The surface this binder covers on indole-3-glycerol phosphate synthase is mostly helical, a mix of aromatic, polar and charged side chains bordered by loops. The binder is a helical minibinder of 69 residues. Every structure and every verdict on binding here comes from prediction, and none has been measured.

The target sequence is: MLIDDILSDAKKRVEHIKTKSFRVQNRDVIRRIGAKQEEKKVPLIAEIKPSSPSEGRIRMIDAKEAVRIAKYLQDDVIAISVLTEPKFFGGSIENLRAVRESVDVPVLRKDFIIDSRQLQEVESDMILLITRVLGDDLNYFVNRAMFYGFEPVVEVHTKDEIKMAMRTPARIIGINNRDLDTLKVDLSVTEELAPIIRDKGPQCMIISESGIENAADVEKVITAGADVVLVGTAIMQDISKVKELVNALRV

The starting binder is: GLTPEEREAIDREANNRQVNAIVKAFEGTDDPGKRAGYRRQLQEMYDATDSDTNKLYTEAALAETAADL

Backbone model:
């Protein structure tokens, strides 16, 4: 399974981490979601993603190019997501650091967190924690990330994973429309899961991620109950598309 | 009336605020006696709570302040 190869590589990467002592004063993404909704625009996270297993190479992105893209996007988005997984996604910690230093919006670190040393590797405002990957350790990692000052984004794909995520203090749940085993994308995952999250818990913010390519896709997932869309491939192919997507809903 | 979830969130926020204050005080002194006292306060908080979430957050602080000894 591809996910097993990614996690096996991550286990090797963590052995070389030189931890740093920090606690982050994060930039408040939740306030930005509300402000964008009051403008009657779509809260959107744009993802800087050089490649992916499903798409191959999308765009050559070093730190200078990541900064250029981030500065273009920052006035339209609520946050910028930056891949730091290097082998399968072509990301880097250098890209994350450079982007966060160059913009005022919150920055989300996208990687496969499997070891607490990764929480002390680089500062970001938000950090991805994948329920399937962390399993019984999920609540441990959520609380540790919060202690270091990150806003956790807890990713789910199934109903059972929602139950696990809702037992943590996380305020943001990400619905991944892509199956990590098959790599198939189905926006109906958001249609199924968003109502369940909304019905069961306090007011968590819901992100829909993967497979959102156009305004119709945005409308579909927002209508289903997502608060935020996260868009990678479509924006990496044409960064001006951000303006179409943030204006996708009719007033 | 607060819901059980709202009460848990308030309790968690109070715990985390107190833990953060103790860690900041720990970081603000080089006095070994004061540092030991702050870690004892964290341990007492850890032992006193029945909340799994509060234990996990307080444990992170205990681990971080042990690394600085």
């Amino acid at each position: 399974m591809l996910i097993d190869d990614i996690l096996s590589d991550a286990k090797k990467r963590v052995e070389h981490i030189k931890t740093k002592s920090f606690r982050v004063q994060n930039r408040d993404v939740i306030r930005r979601i509300g402000a964008k909704q009051e403008e009657k625009k779509v809260p959107l996270i744009a993802e800087i993603k050089p490649s992916s297993p499903s798409e191959g190479r999308i765009r050559m992105i070093d730190a200078k190019e990541a900064v250029r893209i981030a500065k273009y996007l920052q006035d339209d988005v609520i946050a910028i997501s930056v891949l730091t997984e290097p082998k399968f996604f072509g990301g880097s910690i250098e890209n994350l650091r450079a982007v966060r230093e160059s913009v005022d919006v919150p920055v989300l670190r996208k990687d496969f967190i499997i070891d607490s040393r990764q929480l002390q590797e680089v500062e970001s405002d938000m950090i991805l924690l994948i329920t399937r990957v962390l399993g019984d350790d999920l609540n441990y990692f959520v609380n540790r990330a919060m202690f270091y000052g990150f806003e956790p984004v807890v990713e789910v794909h199934t109903k059972d994973e929602i139950k696990m995520a809702m037992r943590t203090p996380a305020r943001i749940i990400g619905i991944n429309n892509r199956d990590l085993d098959t790599l198939k994308v189905d926006l109906s995952v958001t249609e199924e899961l968003a109502p369940i999250i909304r019905d069961k818990g306090p007011q968590c913010m819901i992100i829909s991620e993967s497979g959102i390519e156009n305004a119709a896709d945005v409308e579909k997932v927002i209508t289903a109950g997502a608060d935020v869309v996260l868009v990678g491939t479509a924006i990496m192919q044409d960064i001006s598309k951000v303006k179409e997507l943030v204006n996708a809903l009719r007033v | 009336g607060l819901t059980p979830e709202e009460r848990e969130a308030i309790d968690r926020e109070a715990n985390n605020r107190q833990v953060n204050a103790i860690v900041k005080a720990f970081e603000g002194t080089d006095d070994p006696g004061k540092r030991a006292g702050y870690r004892r306060q964290l341990q007492e908080m850890y032992d006193a709570t029945d909340s799994d979430t509060n234990k996990l957050y307080t444990e992170a602080a205990l681990a971080e302040t042990a690394a600085d000894l």

The binder's third helix supplies most of the starting interface, lying against the target between Asn139 and Tyr148, while its first helix reaches target Arg23, Phe147 and Pro169. Each variant is made from, and compared with, the best design so far, called the current lead. At first that is the starting binder.

What is the predicted effect of Glu64→Tyr on complex formation with the target?

Complex formation is predicted to be strongly disfavoured. Binder Glu64, near the end of the third helix, rests against target Phe147 and hydrogen bonds to target Tyr148. Tyrosine replaces its flexible, charged side chain with a bulky ring, and the binder can no longer be placed reliably on the target. The starting interface may depend on that polar contact, though without a trustworthy structure this is only an inference.

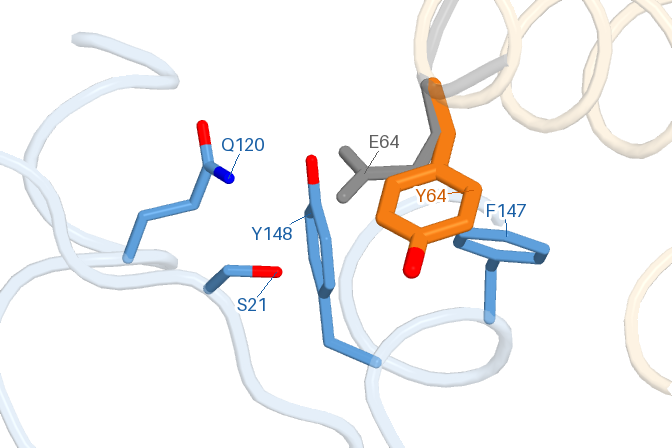
Binder Glu64→Tyr is overlaid on the earlier design's pose, with the old side chain in gray, the new one in orange, and target Ser21, Gln120, Phe147 and Tyr148 in blue. The close-ups each come from a single predicted structure, whose polar contacts are dashed; some don't hold up in repeat predictions, and the text doesn't count them.

Is there any binding benefit from Asp68→Leu?

None, and it is predicted to be a serious liability. Binder Asp68 sits in the loop at the end of the chain and makes no lasting contact with the target, yet the leucine variant has no convincing bound arrangement. The contacts do not explain this result.

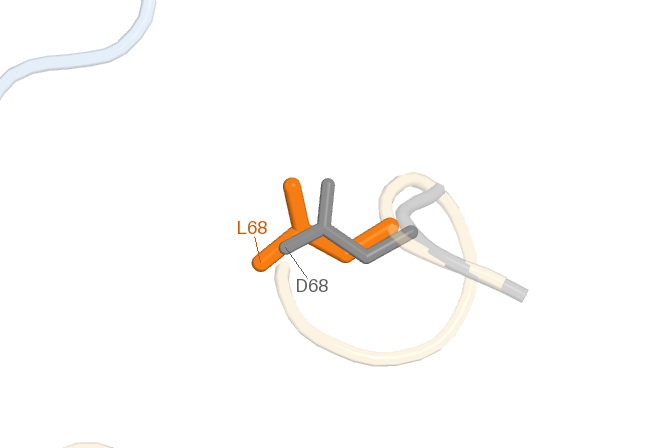
Binder Asp68→Leu is overlaid on the earlier design's pose, with no target residue near enough to draw.

Would ordering Glu27→Trp give me a better binder than I have now?

No, a much worse one is expected. Binder Glu27, on the first helix, forms a salt bridge with Arg23 in a target loop. Tryptophan can stack against arginine in principle, but here it leaves the binder's position uncertain. The lost charge pairing, the added bulk or both could be responsible.

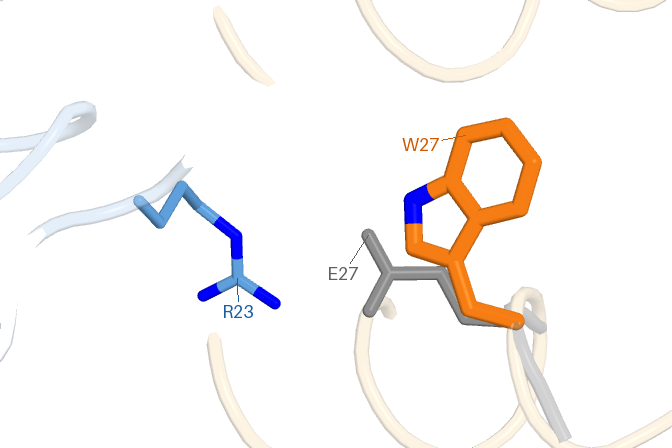
Binder Glu27→Trp is shown on the earlier design's pose beside target Arg23.

Does Leu56→Tyr help or hurt?

It hurts predicted binding badly. Binder Leu56, on the third helix, nestles against target Asn139, Tyr140 and Asn143. With tyrosine there, no dependable model of the complex emerges. A plausible reading is that the longer, rigid side chain does not fit where leucine lies against the target helix.

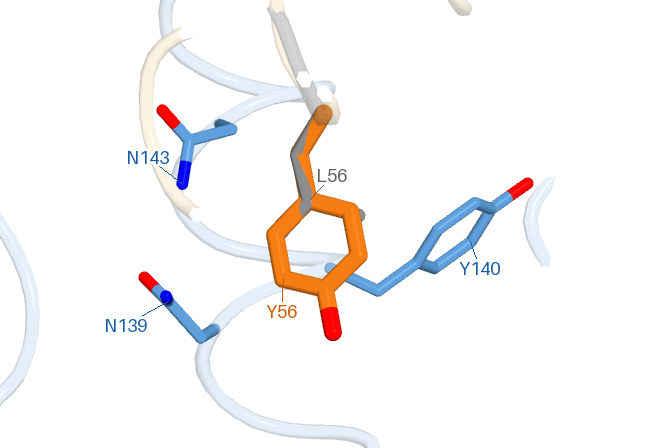
Binder Leu56→Tyr is shown on the earlier design's pose with target Asn139, Tyr140 and Asn143.

Can you tell me whether Tyr57→Phe damages or improves the interface?

Binding is predicted to suffer greatly. Binder Tyr57, on the third helix, lies against target Met146 and Phe147. Phenylalanine keeps the ring and drops only the hydroxyl, yet the variant finds no well-defined place on the target. This suggests that the hydroxyl matters, although the contacts show no hydrogen bond to the target that would explain why. The starting binder remains the current lead.

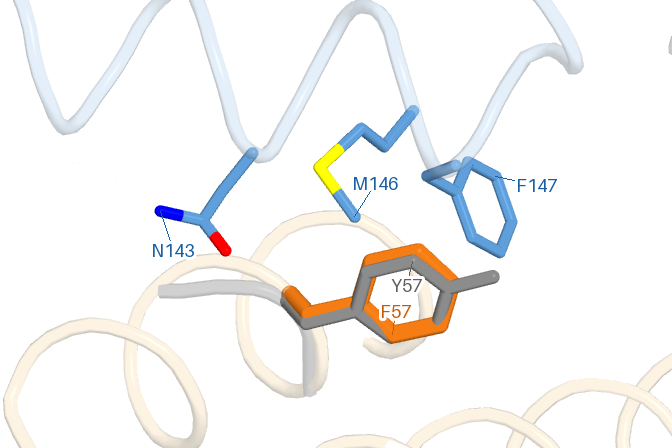
Binder Tyr57→Phe is laid onto the earlier design's pose near target Asn143, Met146 and Phe147.

How is Ala63→Asp expected to affect complex formation?

Complex formation is predicted to be strongly favoured. Binder Ala63, on the third helix, only grazes target Arg144, whereas aspartate forms a salt bridge with it. The gain probably comes from giving a nearby positive charge a negative partner, at a position where alanine has little packing to lose. This variant becomes the current lead, and Asp63 is carried forward.

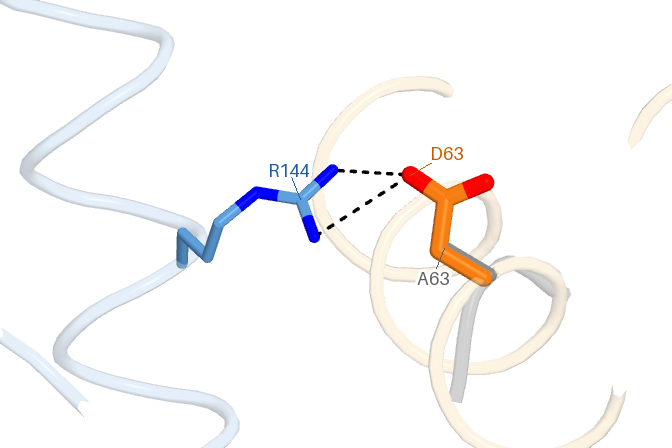
Binder Ala63→Asp is shown with target Arg144.

Does Glu64→Ile bring any binding benefit?

No, it is a predicted liability. In the current lead, binder Glu64 hydrogen bonds to target Ser21 and Gln120 as well as leaning on target Phe147. Isoleucine keeps the contact with Phe147, but its hydrocarbon side chain cannot make those hydrogen bonds and it finds no new partner. The mutation appears to give up polar contacts for nothing in return, and it is not kept.

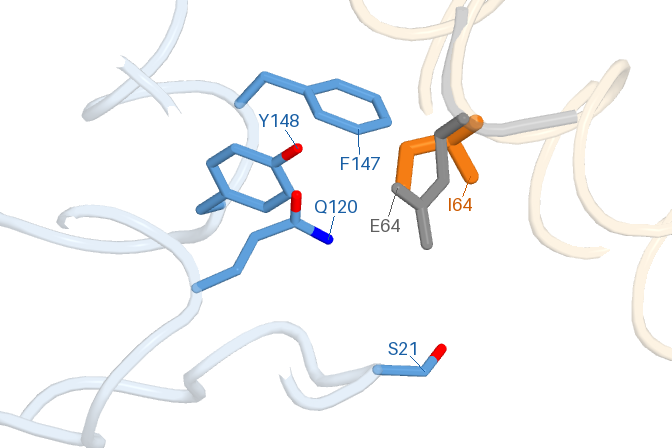
Binder Glu64→Ile is shown among target Ser21, Gln120, Phe147 and Tyr148.

With Asp63 in place, would ordering Asp68→Leu give me a better binder?

No, the prediction is for a roughly equivalent binder. Binder Asp68 still has no steady partner on the target, and leucine merely brushes target Ser21, presumably burying too little surface to matter. The mutation is far less costly here than in the starting binder, perhaps because the interface with Asp63 is more secure. The current lead keeps Asp68.

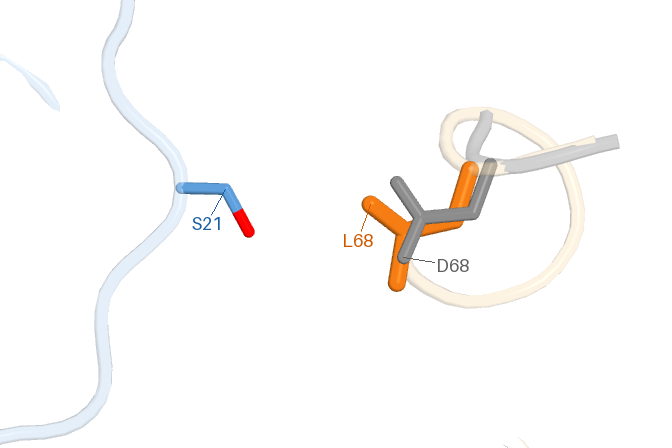
Binder Asp68→Leu is shown near target Ser21.

Is Tyr57→Trp a help or a hindrance?

It is a large hindrance to modelled binding. Tryptophan at binder position 57 meets target Met146 and Phe147 just as tyrosine does, but binder Val23, on the first helix, loses its contact with Phe147. The larger ring may disturb the way the binder's helices gather around that target residue. Since phenylalanine also fares poorly, in the starting binder, the position seems to need something more specific than an aromatic ring.

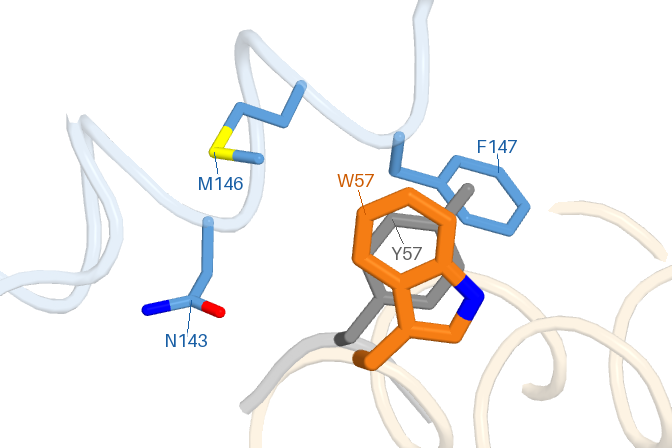
Binder Tyr57→Trp is shown with target Asn143, Met146 and Phe147.

Could you say whether Leu56→His damages or strengthens the interface?

Binding is expected to suffer. Histidine at binder position 56 keeps leucine's target neighbours, Asn139, Tyr140 and Asn143, and binder Thr53 and Tyr57 even gain contact with target Asn143. The contacts alone therefore do not account for the decline. A flat, polar ring may fill this spot less well than leucine's branched hydrocarbon, and may cost more to remove from water. Leu56 stays.

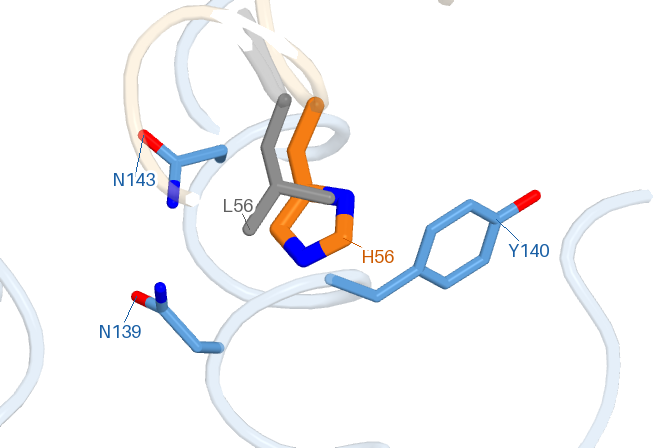
Binder Leu56→His is shown against target Asn139, Tyr140 and Asn143.

What happens to complex formation with Ala61→Thr?

It is predicted to be heavily disfavoured. Binder Ala61, on the third helix, sets its methyl group against target Phe147, and with threonine the complex has no reliable geometry. There may be too little room for a branched, polar side chain beside that ring. Threonine also suits helices less well than alanine, which could add to the cost.

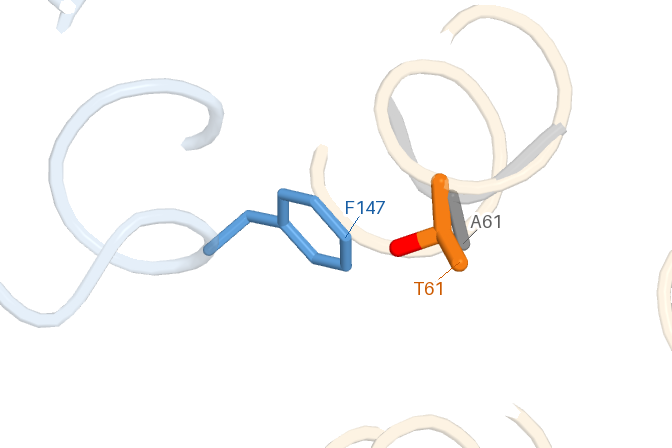
Binder Ala61→Thr is overlaid on the earlier design's pose beside target Phe147.

Is there any binding benefit from Leu56→Tyr alongside Asp63?

None, and the predicted penalty is severe. Binder Leu56 fits against target Asn139, Tyr140 and Asn143 in the current lead, while the tyrosine variant again cannot be positioned with any certainty. Asp63 does not rescue it. Taken with the histidine result, this points to a preference for a moderately sized aliphatic side chain over a ring.

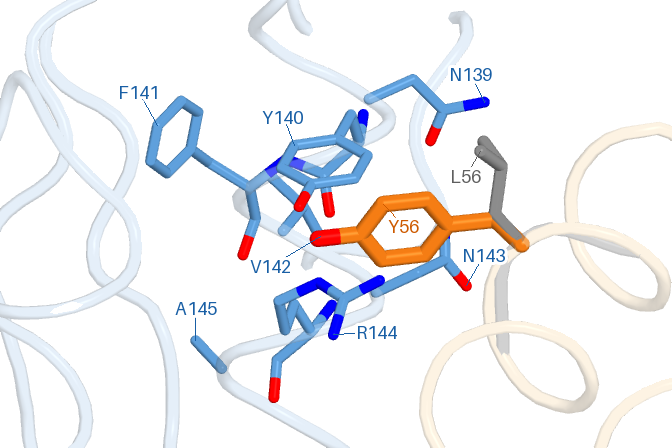
Binder Leu56→Tyr is laid onto the earlier design's pose along target residues Asn139 to Ala145.

If I order Ala60→Glu, will I have a better binder?

No, the prediction is for a far worse binder. Binder Ala60, on the third helix, tucks against target Arg144 and Phe147. Glutamate could in principle pair with the arginine, but the variant yields no credible bound structure. The two helices probably approach too closely here to admit a long, charged side chain, and the current lead keeps alanine.

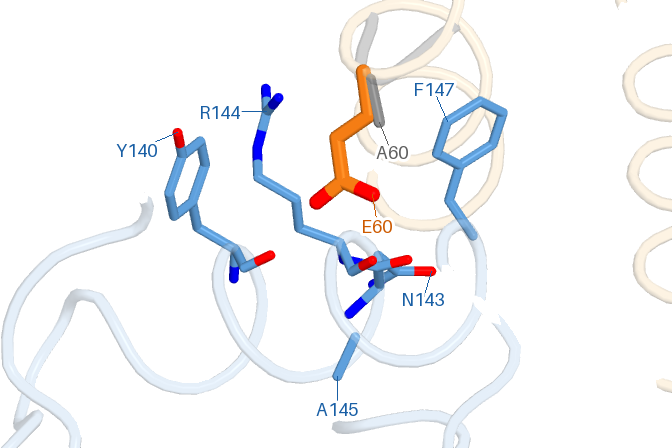
Binder Ala60→Glu is shown on the earlier design's pose with target Tyr140, Asn143, Arg144, Ala145 and Phe147.

With Asp63 in place, does Glu64→Tyr help or hurt?

It helps predicted binding. Binder Glu64's hydrogen bonds to target Ser21 and Gln120 are lost, but tyrosine keeps the contact with target Phe147 and extends to Phe22 and Arg23 in the target loop. On the first helix, binder Val19 now meets target Phe147, and binder Asn20 hydrogen bonds to target Arg23. The broad ring seems to repay the lost bonds with packing that isoleucine does not supply. The same mutation fares very badly in the starting binder, which differs only at position 63, so the Asp63 salt bridge may steady the helix enough to permit the exchange. This variant becomes the current lead.

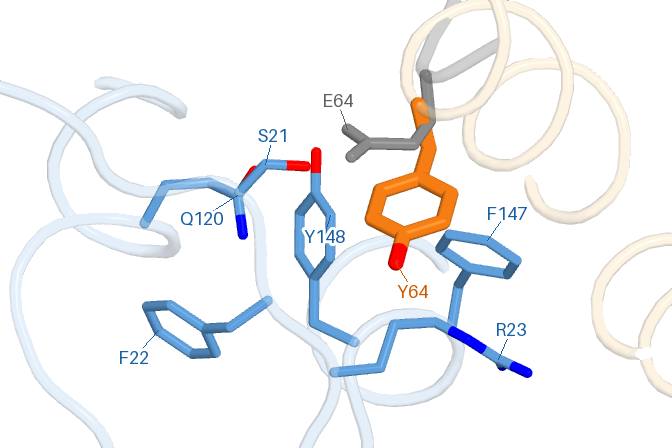
Binder Glu64→Tyr is shown among target Ser21, Phe22, Arg23, Gln120, Phe147 and Tyr148.

Can you tell me whether Thr53→Asp damages or improves the interface?

Binding is predicted to hold about steady. Binder Thr53, on the third helix, hydrogen bonds to target Asn139 and rests against target Pro169. Aspartate keeps both contacts and adds packing and a hydrogen bond with target Asn143. These bring no clear gain, perhaps because partly burying a charge offsets them, so the current lead keeps Thr53.

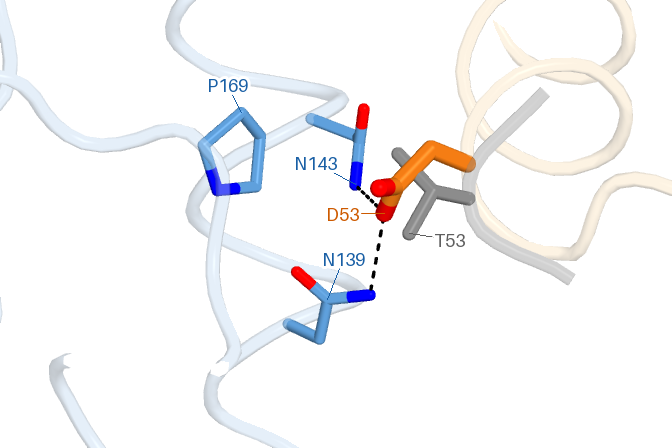
Binder Thr53→Asp is shown with target Asn139, Asn143 and Pro169.

Which design comes out best overall?

It is the variant carrying Ala63→Asp + Glu64→Tyr, which is predicted to bind far better than the starting binder and has a confidently modelled interface.

Its sequence is: GLTPEEREAIDREANNRQVNAIVKAFEGTDDPGKRAGYRRQLQEMYDATDSDTNKLYTEAALDYTAADL

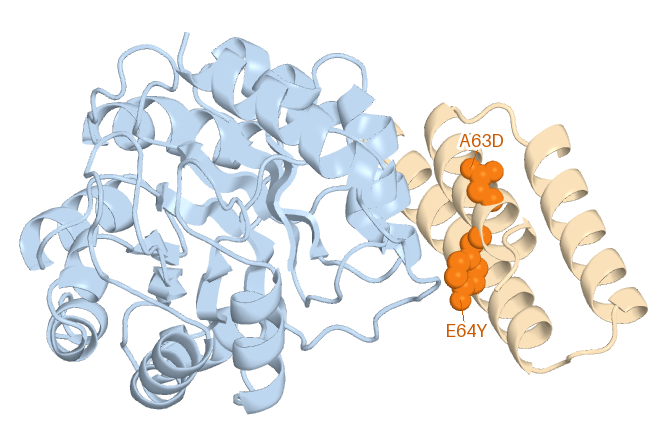
The whole final complex is shown with the target in pale blue, the binder in pale orange, and the side chains from Ala63→Asp + Glu64→Tyr as orange spheres.

What does this target want from a binder?

The predictions favour a binder that surrounds target Phe147, here with Val19, Val23, Tyr57, Ala60, Ala61 and Tyr64. Along the binder's third helix they favour leucine at 56, tyrosine at 57, small alanines at 60 and 61, and an aspartate at 63 to pair with target Arg144. Once that pair is present, they favour tyrosine at 64, reaching target Phe22 and Arg23. In designs with Asp63, binder position 53 accepts threonine or aspartate, and 68 accepts aspartate or leucine.

The predictions argue against rings at binder position 56, other aromatics at 57, larger polar side chains at 60 and 61, isoleucine at 64 and, at least in the starting binder, tryptophan at 27. Overall, they favour preserving the close fit at the centre and adding charge pairing and aromatic packing beside it.